# Reading the interface between a minibinder and a VOC domain protein

The starting design is a 70-residue minibinder that lays its second and third helices against a VOC domain-containing protein from the Terrabacteria group. All structures and outcomes described here are computed predictions, and no binding has been measured.

Target sequence: MPVAFNHTIVAARDRAESARFFTEILEMAAAPSWGPFTNLQLDGGVLLQFAELPVEAFPEIQNQHYAFLVDDELFDRAYGRLRERGIEHWADPQMQRPGETNTEHGGRGVYFRDPAGHFVEIITAPYV

Starting design: SITFEEFKRHFMEELIENAKGLEEEEFLKVFTRVFTKLQFKFKLSPQDALSFYISLLMQFDDIREEVKNN

Co-folded model of the target and the binder:
Amino acid sequence: MPVAFNHTIVAARDRAESARFFTEILEMAAAPSWGPFTNLQLDGGVLLQFAELPVEAFPEIQNQHYAFLVDDELFDRAYGRLRERGIEHWADPQMQRPGETNTEHGGRGVYFRDPAGHFVEIITAPYV
Amino acid sequence: SITFEEFKRHFMEELIENAKGLEEEEFLKVFTRVFTKLQFKFKLSPQDALSFYISLLMQFDDIREEVKNN
Repeated sequence: MPVAFNHTIVAARDRAESARFFTEILEMAAAPSWGPFTNLQLDGGVLLQFAELPVEAFPEIQNQHYAFLVDDELFDRAYGRLRERGIEHWADPQMQRPGETNTEHGGRGVYFRDPAGHFVEIITAPYV
Repeated sequence: SITFEEFKRHFMEELIENAKGLEEEEFLKVFTRVFTKLQFKFKLSPQDALSFYISLLMQFDDIREEVKNN
């Protein structure tokens, strides 16, 4: 049987703020939420489960890298929202090309940070 | 070093004492405060702190029900 990605927990300081960022920028759908988790749903039913890490116990959130495949139309809308809202973004993960997108992997790509500081990447073509 | 089962026993004792009768949102606030207190008390490594915390979050509904019943 094939292995399918089912869910991941995304660390947040404010789970509602973090989830809202993804719904507003990337148009992710809300999913039923449970207990300490605020959930968003990706295509195929995969869940992002936002959970708050108390700052006193976890003064730093270990930044992760989350890449999402989007179509060209969503890429354009999301990129527009990054610019309209003044959200810093870069063509590269080293943050050396600010305000740019890239075409280095067969489609378009751009990097930005979510409210918890995770790197978020959107791409229009899979890397492999 | 303290095992998760030993940590959880202390955690539950503190919650029963401090969070009984609270609605879900206030219960979660005490939940995280008690976790923070105990992870410092037992000097959890960063790896153990994260793994223990996530494990307790996954059991949130069961833990809350247990606190209600004690």

The binder rests mainly on two target loops. Its Leu28, Leu57 and Phe60 gather around Pro36 in the first loop. Its Thr32, Phe35, Thr36, Gln39, Phe40, Ala49, Leu50 and Tyr53 cover the second, from target Leu53 to Phe58. Binder Tyr53 also hydrogen-bonds to the backbone of target Glu52, and binder Ile54 touches Ile9 on a target strand.

## Thr36Val

Is the Thr36Val mutant predicted to be better, worse or tied with the start? Better. On binder helix 2, threonine lies against target Glu56 and Ala57, whereas valine meets Pro54 and Glu56. Valine has nearly the same shape but carries a methyl in place of the hydroxyl, which probably suits the nonpolar proline ring. The mutation is carried forward.

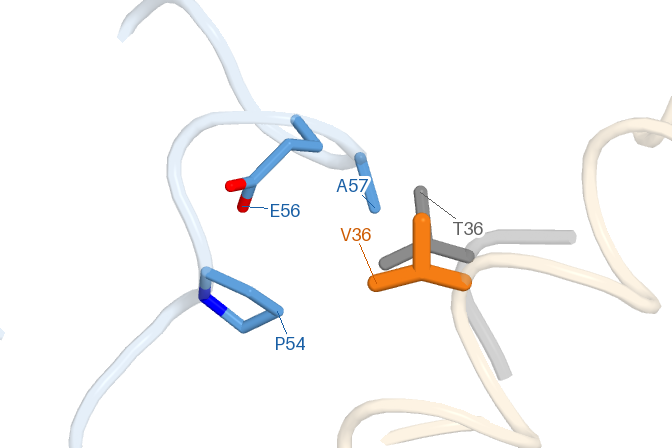
Thr36Val beside target Pro54, Glu56 and Ala57, with the old side chain gray, the new one orange and target residues blue. Dashes in these pictures mark polar contacts in a single prediction; a bond that most other predictions lack is treated as absent in the text.

## Leu44Pro and Leu50Tyr

Are Leu44Pro and Leu50Tyr together favourable or unfavourable for predicted binding? Favourable. Binder position 44 lies in a loop and makes no lasting target contact either way. On helix 3, Tyr50 touches target Leu53 and Phe58, as leucine does. Elsewhere, binder Glu24 gains contact with target Gly35, and binder Met58 leaves target Phe37.

An aromatic ring may cover the hydrophobic patch more fully, and proline may stiffen the loop, but their contributions cannot be separated. Both join the best design so far.

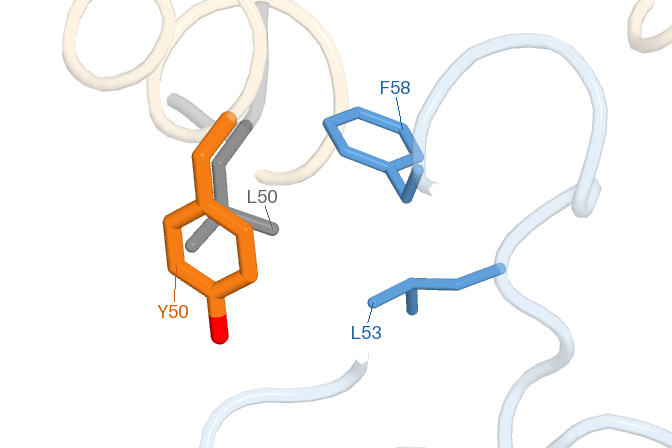
Leu50Tyr with target Leu53 and Phe58.

## Leu28Lys

Is the target expected to be bound less tightly after Leu28Lys? Yes, far less tightly. Leucine on binder helix 2 rests on target Pro36. Lysine gives up that contact and brings a positive charge close to target Arg15, while binder Glu24 loses its packing and backbone hydrogen bond with target Gly35. Repulsion and lost packing probably outweigh a contact gained between binder Ile54 and target Ile9. Leucine stays.

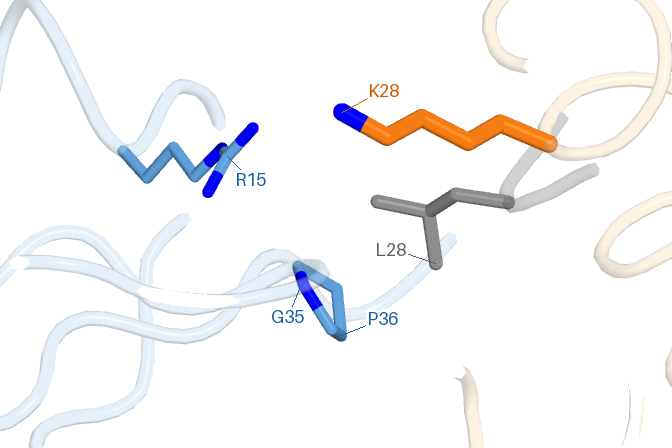
Leu28Lys with target Arg15, Gly35 and Pro36.

## Leu28Tyr

What happens to predicted binding if Leu28Tyr is introduced? It decreases. Tyrosine keeps the contact with target Pro36 and adds a hydrogen bond to target Glu52, but binder Glu24 no longer lies against target Gly35. The larger ring may fit this spot less well, and a new hydrogen bond need not help when both partners must give up water to form it. The mutant is set aside.

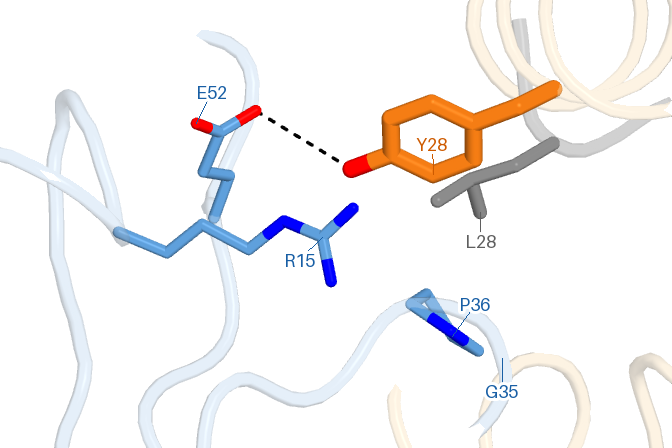
Leu28Tyr with target Arg15, Gly35, Pro36 and Glu52.

## Phe35Val

Would Phe35Val help or hurt the modelled interaction? Neither, really. Phenylalanine on binder helix 2 touches target Ala57 and Phe58, while the shorter valine has no stable contact. Binder Ala49 also loses touch with target Phe58. The contacts do not explain why these losses cost so little. The best design so far keeps Phe35.

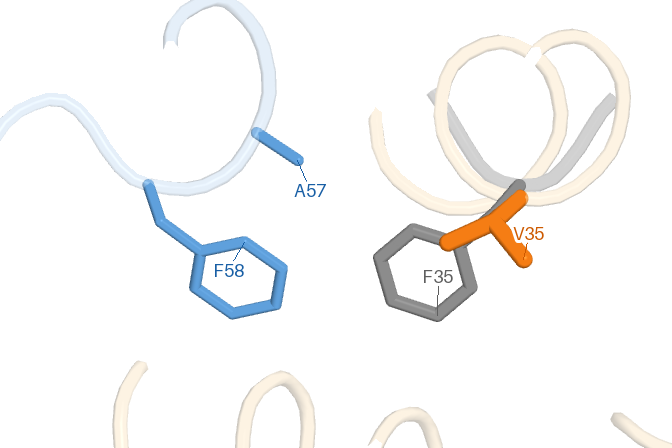
Phe35Val with target Ala57 and Phe58.

## Gln39Val

Does the Gln39Val mutant come out better, worse or tied in the prediction? Better. Both side chains reach from binder helix 2 to target Ala57, so the partner is unchanged. A compact hydrophobic residue plausibly matches alanine's methyl group better than a flexible, polar glutamine does. Val39 is carried forward alongside Val36, Pro44 and Tyr50.

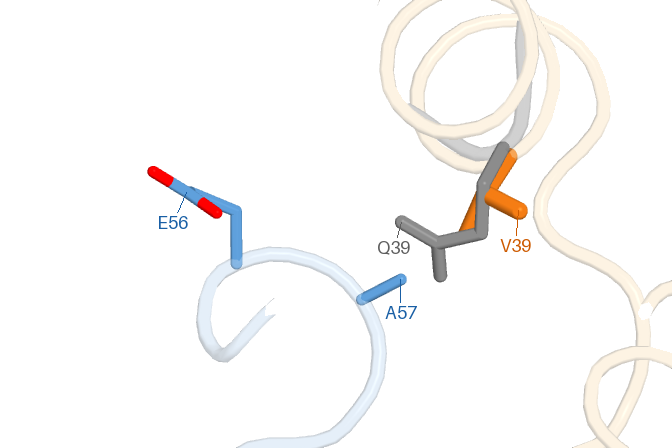
Gln39Val with target Glu56 and Ala57.

## Leu28Phe

Is Leu28Phe computed to be favourable or unfavourable for binding? Unfavourable. Phenylalanine touches target Pro36 just as leucine does, and new contacts appear from binder Tyr53 to target Glu52 and from binder Leu57 to target Phe37. These gains do not account for the decline. Taken with the tyrosine mutant, the result suggests that a flat ring fits here less well than branched leucine, which is retained.

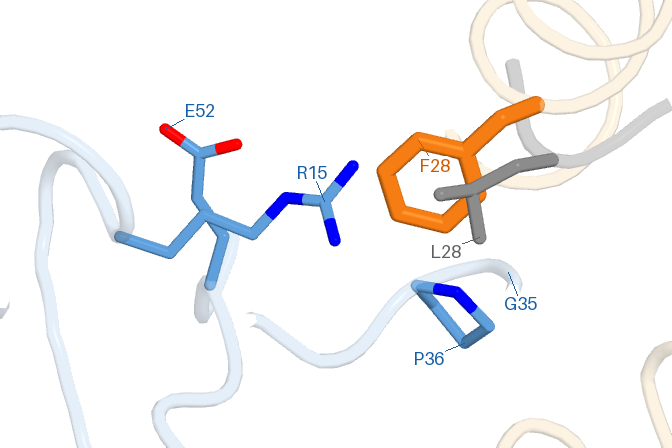
Leu28Phe with target Arg15, Gly35, Pro36 and Glu52.

## Val36Met

Is the target predicted to be held less tightly after Val36Met? Yes, much less tightly. Methionine still meets target Pro54 and Glu56, but its neighbours on helix 2 lose their partners: binder Val39 parts from target Ala57, and binder Phe40 from target Glu56. The longer side chain may prop the helix away from the loop. Val36 remains.

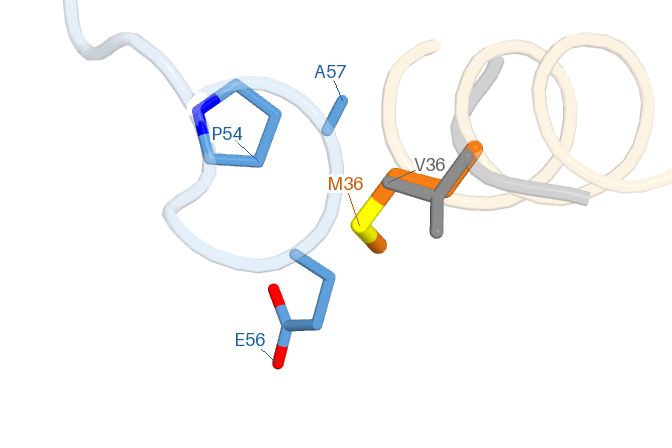
Val36Met with target Pro54, Glu56 and Ala57.

## Phe31Met and Val34Ile

If Phe31Met and Val34Ile go in together, what happens to predicted binding? It stays put. Neither of these binder helix 2 positions holds a contact with the target before or after. Both also remain hydrophobic, which may let the binder's fold absorb the change. The pair is not kept.

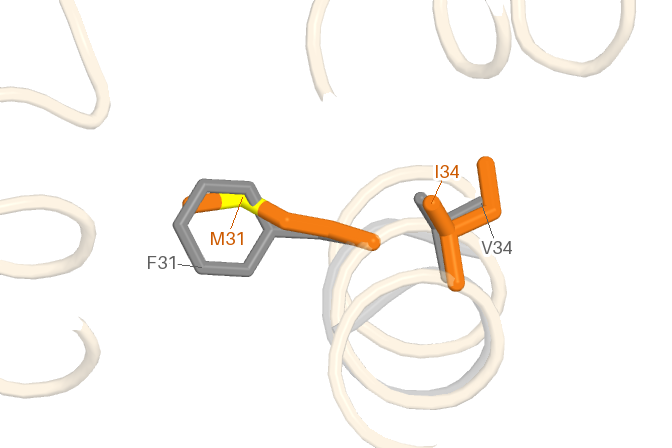
Phe31Met and Val34Ile, with no target residue near enough to be drawn.

## Glu24Thr and Phe60Ser

Would Glu24Thr with Phe60Ser help or hurt the computed interaction? Hurt. Glu24 on binder helix 2 lies against target Gly35 and hydrogen-bonds to its backbone, and threonine does neither. On helix 3, Phe60 covers target Gly35 and Pro36, whereas serine reaches only Pro36. Uncovering the glycine from both sides is a likely cause, though neither mutation can be singled out. Both are discarded.

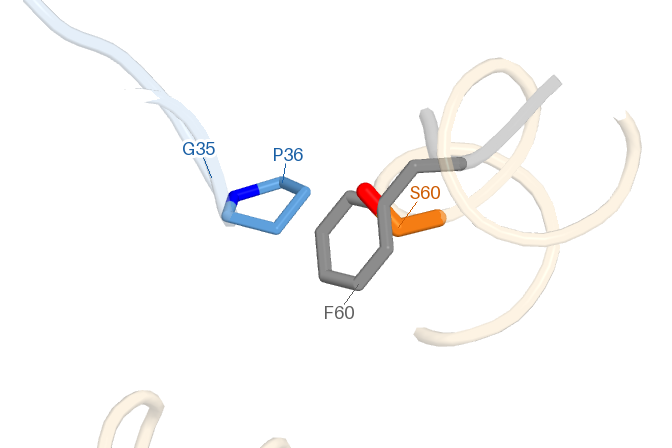
Phe60Ser with target Gly35 and Pro36.

## Val39Thr and Phe40His

Is the mutant with Val39Thr and Phe40His predicted to be better, worse or tied with the best design so far? Tied. Binder Thr39 only grazes target Ala57, where valine sits against it. Binder His40 replaces phenylalanine's packing against target Glu56 with a hydrogen bond to that residue's backbone. The bond may offset the reduced packing, or both effects may be small. Val39 and Phe40 stay.

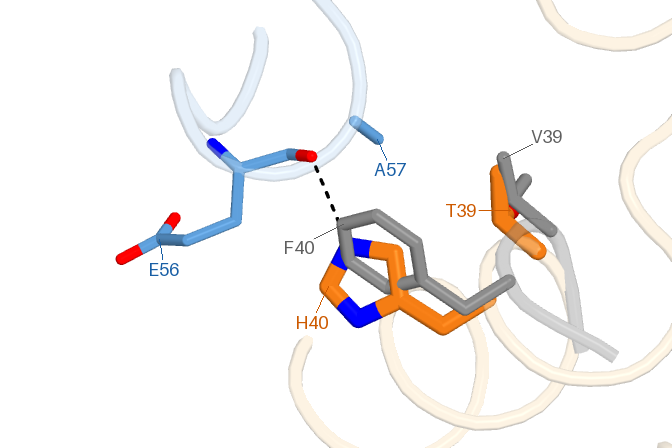
Val39Thr and Phe40His with target Glu56 and Ala57.

## Leu57Ala

Is Leu57Ala favourable or unfavourable for modelled binding? Neither; it looks neutral. Leucine on binder helix 3 touches target Pro36, and alanine touches both Pro36 and Phe37. Binder Leu28, Tyr53 and Met58 gain contacts with target Gly35, Pro36 and Phe37, respectively. The surfaces may settle closer around the small side chain, making up for its lost bulk. The mutation is not carried forward.

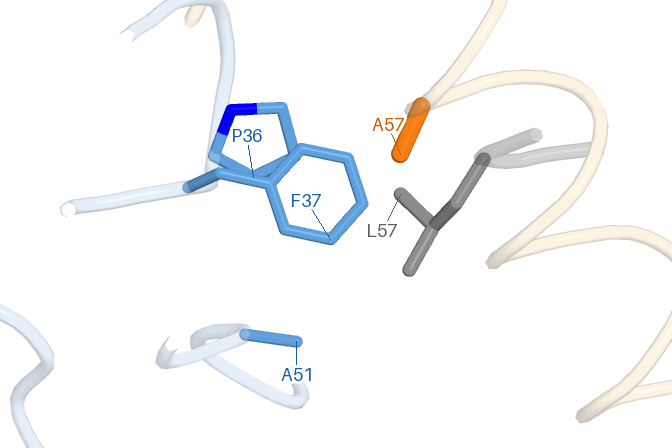
Leu57Ala with target Pro36, Phe37 and Ala51.

## Glu25Lys

Will the target be bound less tightly after Glu25Lys? No, it is predicted to be bound about as tightly. Neither residue at this binder helix 2 position makes a persistent target contact, which probably explains why reversing the charge matters so little. Unlike Lys28, this lysine replaces no packing at the interface. The binder keeps Glu25.

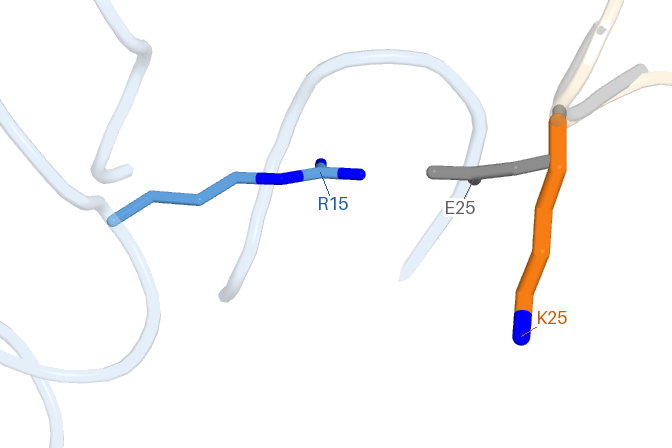
Glu25Lys with target Arg15.

## Phe40Glu

What happens to computed binding on introducing Phe40Glu? It stays about level. Phenylalanine on binder helix 2 leans on target Glu56, while glutamate finds no regular partner. Two nearby acids might repel, but the new side chain may simply turn toward water. The ring's contact appears to contribute little, and the best design so far is unchanged.

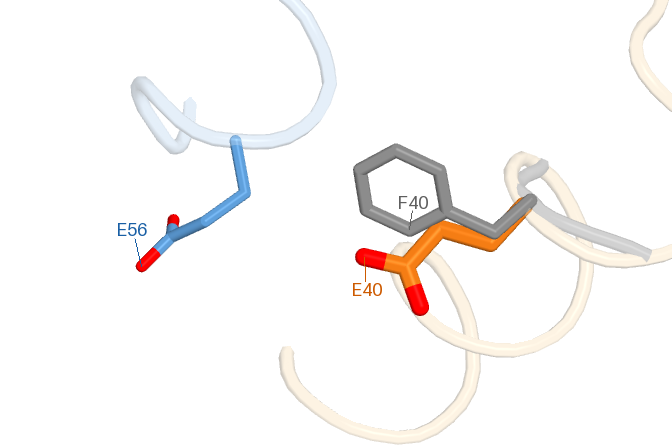
Phe40Glu with target Glu56.

## Leu57Trp

Is Leu57Trp expected to help or hurt the interaction? Hurt. Where binder Leu57 touches target Pro36, tryptophan spreads across target Ile9, Pro36, Phe37, Ala51 and Leu53. However, binder Tyr53 loses its hydrogen bond to the backbone of target Glu52. The bulky ring probably wins its wider reach by disturbing a neighbour's fit. Leucine is retained.

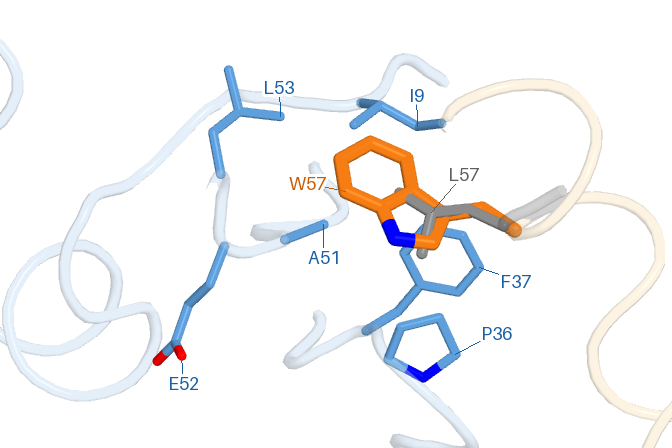
Leu57Trp with target Ile9, Pro36, Phe37, Ala51, Glu52 and Leu53.

## Val39Leu and Tyr53Asn

Is the prediction for Val39Leu with Tyr53Asn better, worse or a tie? Far worse. Binder Leu39 keeps valine's contact with target Ala57. On helix 3, Asn53 touches only target Phe58, giving up tyrosine's packing with target Leu53 and Pro54 and its bond to the Glu52 backbone. Binder Phe35 also leaves target Ala57, and binder Val36 leaves target Glu56.

Losing the tyrosine looks the likelier cause, but the larger leucine could also shift helix 2, and neither mutation is tested alone. Both are dropped.

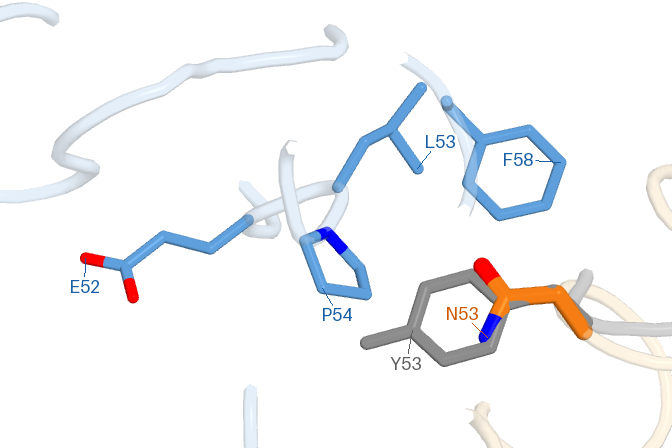
Tyr53Asn with target Glu52, Leu53, Pro54 and Phe58.

## Ile54Tyr

Does Ile54Tyr look favourable or unfavourable for predicted binding? Neither. Tyrosine on binder helix 3 preserves isoleucine's contact with target Ile9 and also reaches target Leu53. There seems to be room for the ring, but the added contact brings no clear benefit, so Ile54 stays.

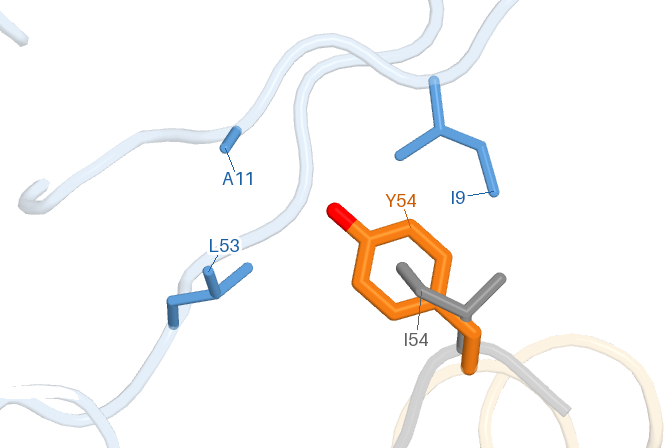
Ile54Tyr with target Ile9, Ala11 and Leu53.

## The resulting design

The best design overall combines Thr36Val, Gln39Val, Leu44Pro and Leu50Tyr. It is predicted to be far better than the start, and its interface is modelled with confidence.

Final sequence: SITFEEFKRHFMEELIENAKGLEEEEFLKVFTRVFVKLVFKFKPSPQDAYSFYISLLMQFDDIREEVKNN

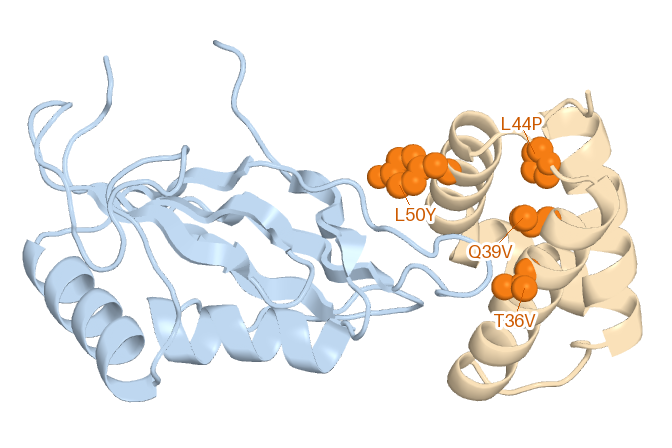
The whole final complex, with the target pale blue, the binder pale orange and side chains that differ from the start as orange spheres.

## What this target wants from a binder

Along the target loop from Leu53 to Phe58, the predictions favour compact nonpolar side chains at binder positions 36 and 39, with valine at each. They also favour keeping binder Tyr53, which combines packing with a backbone hydrogen bond, although that evidence comes partly from a double mutant. Binder Tyr50 and Pro44 are supported only as a pair.

At target Gly35 and Pro36, the predictions favour leucine at binder position 28, flanked by Glu24 and Phe60, whose roles are not separated. Other binder positions are more forgiving: valine at 35, glutamate at 40, tyrosine at 54 and alanine at 57 each leave predicted binding about the same.

The changes to avoid in the binder are lysine at 28 near target Arg15, aromatic rings at that same position, a long side chain at 36 and tryptophan at 57. On this surface, the predictions favour a side chain that fits alongside its neighbours over one that merely touches more of the target.